The target is a bacterial ABM domain-containing protein.

Target sequence: MFFHVTQTSRRRKPMVYLQITLQISPANRPAAADVYKRYKAPFLEKVVGAKSKELLVRDEDVQVLHGFDTAQQANAYLKSDLFTADVVSALKPLLDAAPEVRIYQAA

Starting minibinder sequence: GMTKEEKRARFRRILTNFSRQLRAIAEDPDEDQDHFKEFMLMLIWDELEEIEEEVIDDPEDAEILAAVRRLKRRTRRLLRRVRRRLRRAA

In silico complex, binder last:
């Protein structure tokens, strides 16, 4: 008798991803990572529809990838005080360009 | 001092990047992203105002000030266009 391994792994994956790309010089990368760490739990605990938050890095830029249930919830987060007043204020002195924002539907 | 020269170098990098970003927004035909275009334009506008306030009183910053004012005009024009489209879509 073999164990049946199902592919029903995660209950729900995000249907939408909000990608925020940041131009951050190498000197400012540690401070930006600290901002990410500071706001990850508040995002996951307080933002309606929030499913995941990941920090992605490469030489050219930094991205924060946010998983949501819906595009409307992602848009609401961008307008929230948590993002506009807290996160943006902390990131702004570290940035060399405006954040680039894109929404993707999960395939 | 060095911090003043470092600030100028950073401002020039930011303004160069803003020019590229404004051009990309203006050339992007995807109106489904207009809410995000508006968001980017508002952040660019706010940062341009902060840079302007920082450089307005120093004659050595005249070139940066001129670039800021040119970019503010471009930003305002684009923002009006995007907001008009958003209002018509609502």
């Amino acid at each position: 008798m073999f164990f049946h391994v199902t592919q029903t792994s995660r209950r729900r994956k995000p249907m939408v991803y909000l990608q925020i790309t940041l131009q951050i010089s190498p000197a400012n990368r540690p401070a930006a990572a600290d901002v990410y760490k500071r706001y990850k739990a508040p995002f996951l605990e307080k933002v309606v529809g929030a499913k995941s938050k990941e920090l992605l890095v490469r030489d050219e830029d930094v991205q924060v990838l946010h998983g949501f249930d819906t595009a409307q919830q992602a848009n609401a987060y961008l307008k929230s005080d948590l993002f506009t007043a807290d996160v943006v204020s902390a990131l702004k002195p570290l940035l060399d360009a405006a954040p680039e924002v894109r929404i993707y539907q999960a395939a | 001092g060095m911090t003043k020269e470092e600030k100028r170098a950073r401002f020039r990098r930011i303004l160069t990047n803003f020019s590229r970003q404004l051009r990309a927004i203006a050339e992007d035909p995807d109106e489904d992203q207009d809410h995000f275009k508006e968001f980017m334009l508002m952040l660019i506008w706010d940062e341009l105002e902060e840079i302007e306030e920082e450089v307005i009183d120093d004659p050595e910053d005249a070139e940066i000030l001129a670039a800021v004012r040119r970019l503010k005009r471009r930003t305002r024009r684009l923002l009006r266009r995007v907001r008009r489209r958003l209002r018509r879509a609502a």

Every structure and effect described here is a computed prediction, and no binding has been measured.

## Design 1: Leu43→Phe

The Leu43→Phe variant is predicted to bind far more strongly than the starting design. On the binder's second helix, leucine touches only target Pro99. Phenylalanine keeps that contact and also reaches target Val88, Lys92, Leu95 and Ala98, so its broad ring probably fills this largely nonpolar patch better. The variant becomes the incumbent, the best design so far, on which further mutations are made.

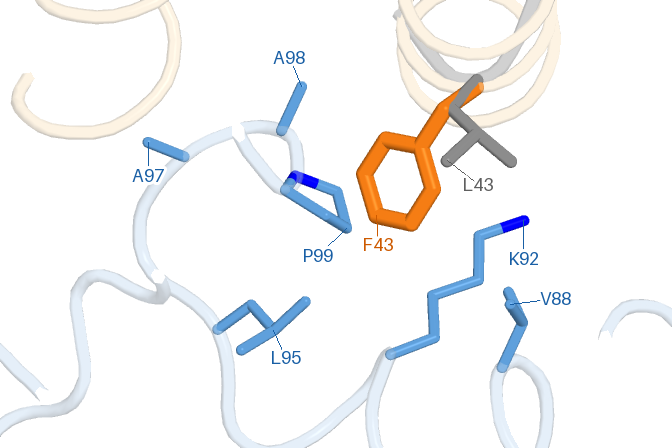
Leu43→Phe beside target Val88, Lys92, Leu95 and Pro99, with the old side chain gray, the new one orange and target residues blue. Dashes in these pictures mark polar contacts in a single prediction; only those that persist from model to model count as bonds in the text.

## Design 2: Ile14→Ala

For Ile14→Ala, predicted affinity is lower than the incumbent's. Isoleucine, on the binder's first helix, rests against target Asp96, whereas alanine makes no lasting contact. Binder Arg10 and Arg13 also lose their salt bridges to Asp96, and Arg10 its hydrogen bond to the target's Leu95 backbone. The larger side chain may help seat this part of the helix, and it stays.

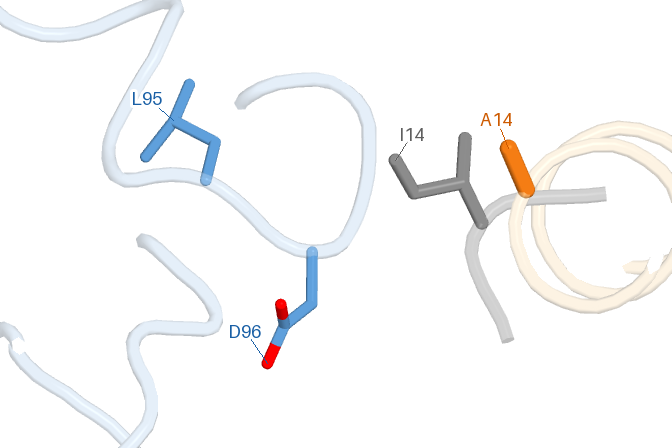
Ile14→Ala with target Leu95 and Asp96.

## Design 3: Glu50→Phe

With Glu50→Phe, modelled binding is essentially unchanged. The glutamate, on the binder's second helix, forms a salt bridge with target Lys92. Phenylalanine cannot pair with that charge and finds no steady partner of its own. The bridge appears dispensable, as is common for ion pairs that compete with water. The incumbent keeps Glu50.

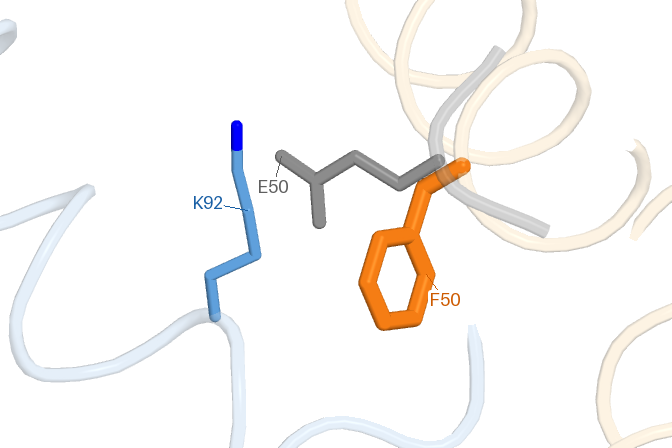
Glu50→Phe with target Lys92.

## Design 4: Glu38→Asp

The Glu38→Asp variant is predicted to bind about as well as the incumbent. The mutation shortens a side chain on the binder's second helix while preserving its negative charge. Neither residue holds a steady contact with the target here, which may explain the indifference. The mutation is not kept.

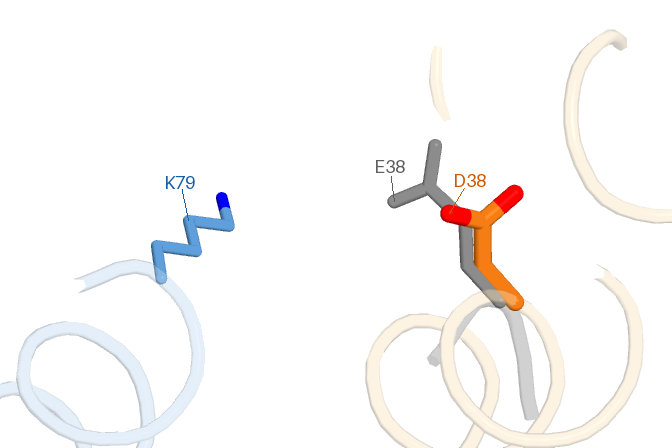
Glu38→Asp with target Lys79.

## Design 5: Phe43→Val

For Phe43→Val, computed affinity is far lower than the incumbent's. Valine still touches target Ala98 and Pro99 but falls short of Val88, Lys92 and Leu95. Binder Gln33 also loses its hydrogen bond to the backbone of target Ile103. Like leucine before it, valine seems a poor substitute for a flat ring, and its branching near the backbone is also less suited to a helix. Phe43 stays.

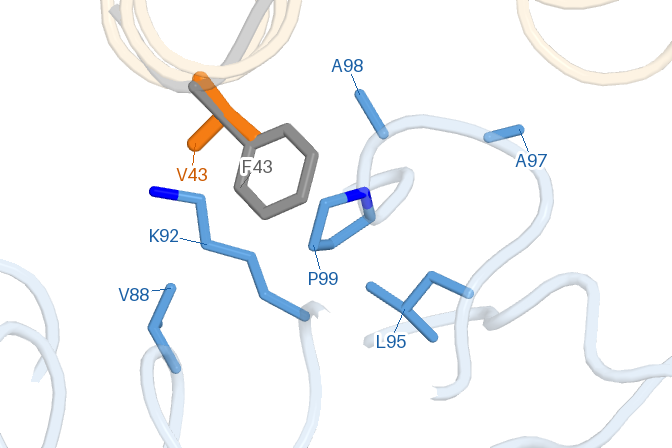
Phe43→Val among target Val88, Lys92, Leu95, Ala98 and Pro99.

## Design 6: Asp28→Gln

With Asp28→Gln, predicted binding holds at the incumbent's level. The aspartate lies in the loop between the binder's first two helices and pairs with target Arg102. Neutral glutamine gives up that salt bridge without replacing it, suggesting that this charge pair adds little. The incumbent is unchanged.

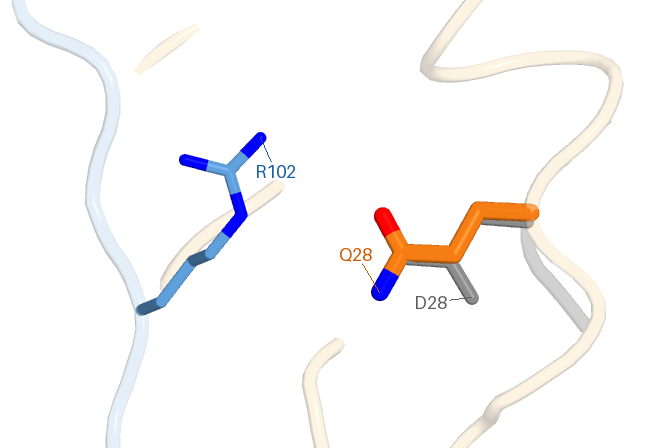
Asp28→Gln with target Arg102.

## Design 7: His35→Glu

The His35→Glu variant is expected to bind much like the incumbent. Histidine, early in the binder's second helix, lies against target Asn75. Glutamate instead forms a salt bridge with target Lys79, while binder Phe36 picks up Asn75 and leaves target Leu18. These exchanges may roughly cancel, and His35 is retained.

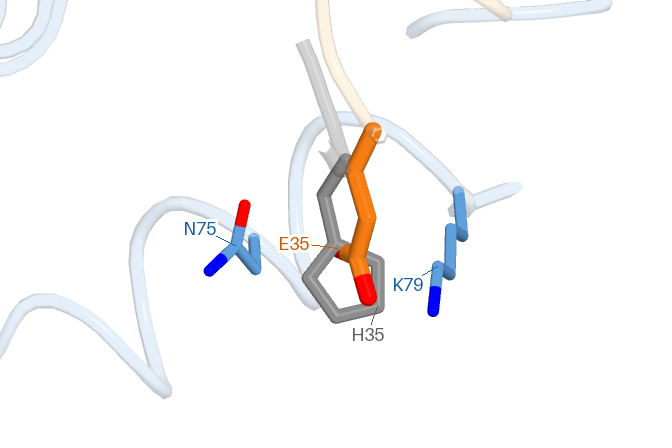
His35→Glu with target Asn75 and Lys79.

## Design 8: Arg10→Glu

For Arg10→Glu, predicted affinity is far below the incumbent's. From the binder's first helix, arginine donates hydrogen bonds to the backbone of target Pro93 and Leu95 and forms a salt bridge with Asp96. Glutamate can do neither and could repel Asp96. That explanation is tentative, because the variant cannot be placed on the target with confidence. Arg10 stays.

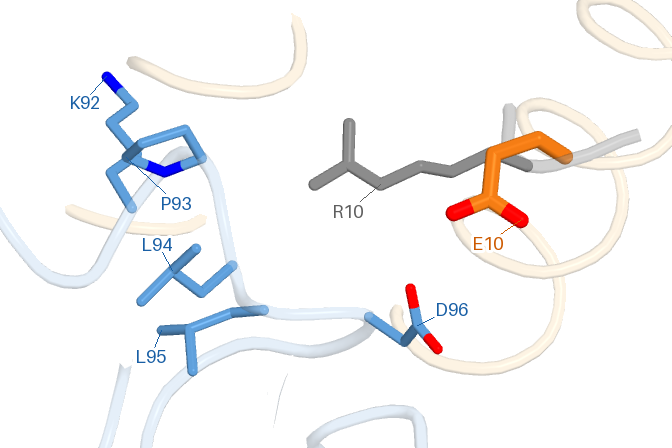
Arg10→Glu, laid onto the earlier design's pose, with target Pro93, Leu95 and Asp96.

## Design 9: Arg10→Met

With Arg10→Met, modelled binding deteriorates sharply. Methionine is long and flexible like arginine, but it has no charged, hydrogen-bonding tip and makes no lasting contact with the target. Since a neutral residue also does badly, repulsion alone cannot explain both losses at position 10. This incumbent may depend on the arginine's polar contacts, and it keeps them.

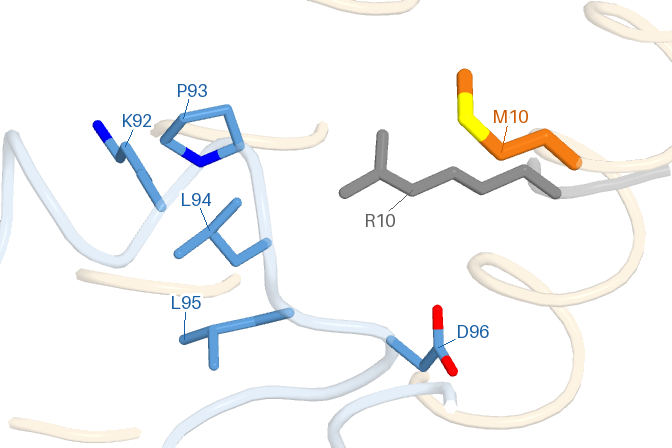
Arg10→Met with target Pro93, Leu95 and Asp96.

## Design 10: Asp30→Glu

The Asp30→Glu variant shows no real difference from the incumbent in predicted binding. Neither acid engages the target steadily from this binder loop position. Elsewhere, binder Gln33 loses its hydrogen bond to target Ile103, and binder Phe36 its contact with target Leu18, so neither interaction seems essential. The mutation is set aside.

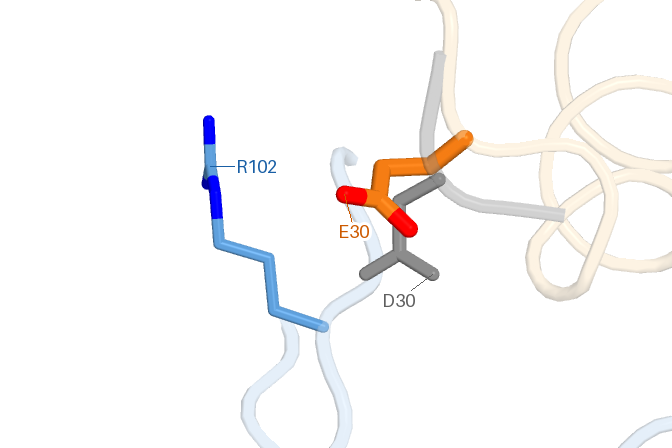
Asp30→Glu with target Arg102.

## Design 11: Phe36→Pro

For Phe36→Pro, predicted affinity is higher than the incumbent's. Near the start of the binder's second helix, phenylalanine contacts target Leu18, Leu78, Val101 and Ile103. Proline keeps all but Leu18, and binder Met40 now reaches target Val101.

Proline is often tolerated in a helix's first turn, where its compact ring might stiffen the backbone or allow a closer approach, though the contacts alone do not establish the cause. This design, carrying Phe36→Pro/Leu43→Phe, becomes the incumbent.

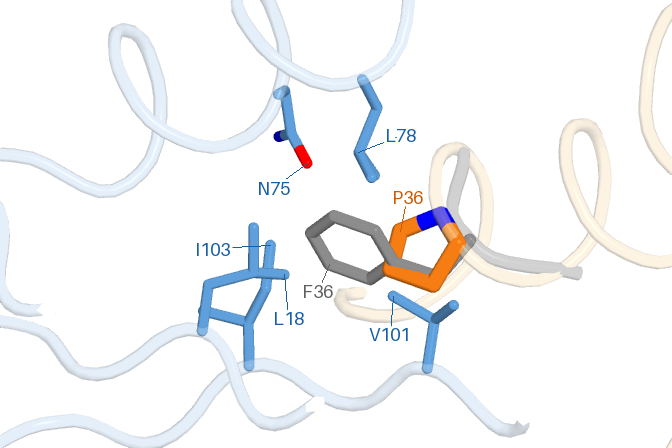
Phe36→Pro among target Leu18, Leu78, Val101 and Ile103.

## Design 12: Arg10→Ile

With Arg10→Ile, computed binding remains about the same as the new incumbent's. The hydrogen bond to the target's Leu95 backbone and the salt bridge to Asp96 disappear, and isoleucine supplies no steady contact. Binder Ile14 also leaves Asp96.

The contacts do not explain why this is tolerated when methionine is so costly. Both the substitute and the background, which now includes Pro36, differ, so their effects cannot be separated. Arg10 is retained.

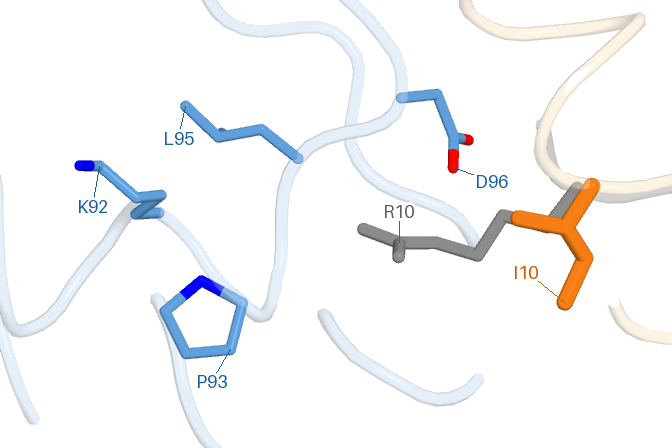
Arg10→Ile with target Pro93, Leu95 and Asp96.

## Design 13: Phe43→His

The Phe43→His variant is predicted to bind about as strongly as the incumbent. Histidine keeps target Lys92, Ala98 and Pro99 but loses Val88 and Leu95, and salt bridges from binder Arg10, Glu38 and Glu47 also lapse. Reaching Val88 and Leu95 is therefore not required, at least alongside binder Pro36. A flat aromatic ring, which leucine and valine lack, may matter more. Phe43 stays.

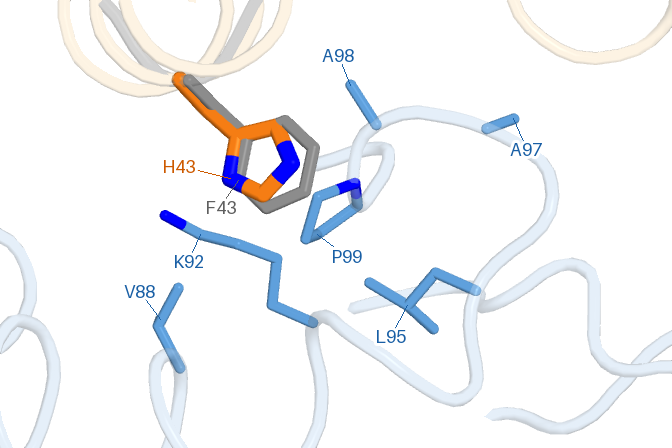
Phe43→His among target Val88, Lys92, Leu95, Ala98 and Pro99.

## Design 14: Phe43→Trp

For Phe43→Trp, modelled affinity is similar to the incumbent's. Tryptophan keeps all of phenylalanine's partners and adds target Leu91, while target Lys92 swaps its salt bridge with binder Glu50 for one with binder Asp46. The patch seems to accept rings of several sizes without rewarding extra bulk. The mutation is not carried forward.

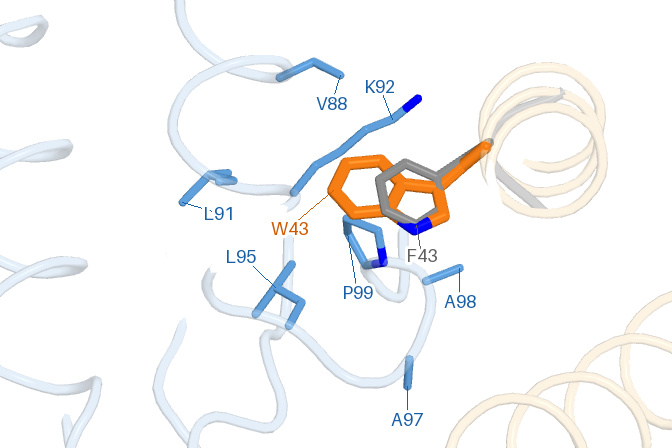
Phe43→Trp among target Val88, Leu91, Lys92, Leu95 and Pro99.

## Design 15: Glu47→Trp

With Glu47→Trp, predicted binding persists much as before. Glutamate, a helical turn beyond binder Phe43, lies along target Lys92 and pairs with its charge. Tryptophan still rests on that lysine and also touches target Leu95, but cannot form the salt bridge. Binder Glu38 loses its bridge to target Lys79 as well. Added nonpolar contact may offset these losses, and the incumbent keeps Glu47.

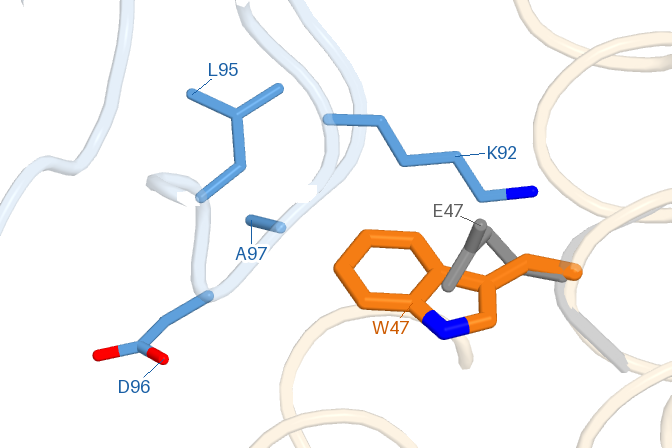
Glu47→Trp with target Lys92 and Leu95.

## Design 16: His35→Asp

The His35→Asp variant is expected to bind on a par with the incumbent. Aspartate preserves the contact with target Asn75, adds a hydrogen bond to it and forms a salt bridge with target Lys79. However, binder Glu38 loses its own bridge to Lys79, and binder Met40 leaves target Val101. As with glutamate at position 35, the contacts seem to be rearranged without net benefit. His35 stays.

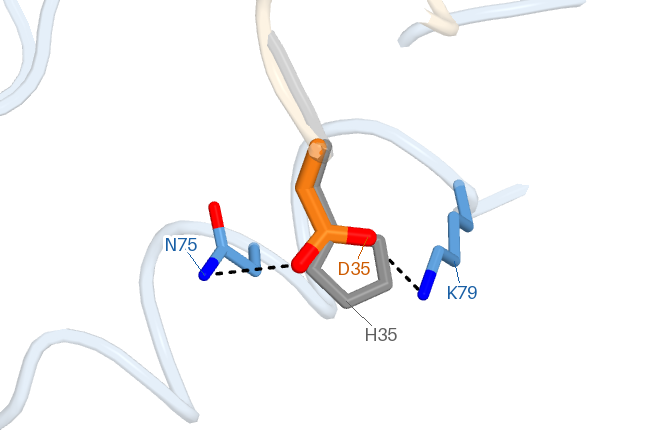
His35→Asp with target Asn75 and Lys79.

## What the target asks of a binder

The best design overall carries Phe36→Pro/Leu43→Phe. It is predicted to bind far better than the starting design, and its interface is modelled with confidence.

Final sequence: GMTKEEKRARFRRILTNFSRQLRAIAEDPDEDQDHPKEFMLMFIWDELEEIEEEVIDDPEDAEILAAVRRLKRRTRRLLRRVRRRLRRAA

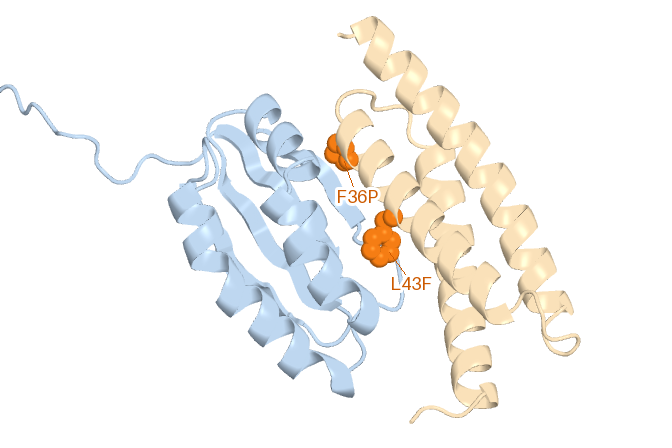
The whole final complex, with the target pale blue, the binder pale orange and the changed side chains, Pro36 and Phe43, as orange spheres.

The predictions favor an aromatic ring at binder position 43, lying against target Lys92, Ala98 and Pro99. Phenylalanine, histidine and tryptophan serve about equally, whereas leucine and valine are best avoided. At position 36 they favor proline over phenylalanine, facing target Leu78, Val101 and Ile103. Binder Asn17, Phe18, Gln21, Phe39, Met40 and Ile44 also line the interface, but their preferences are untested.

On the binder's first helix, near target Asp96, the predictions favor isoleucine over alanine at position 14. Arginine is the safest choice at position 10: glutamate and methionine are very costly in the Phe36 background, although isoleucine is tolerated alongside Pro36.

The mutations tried at binder positions 28, 30, 35, 38, 47 and 50 change predicted binding little, even when they make or break salt bridges. The predicted gains come from side chains whose shapes appear to suit the target's nonpolar patches.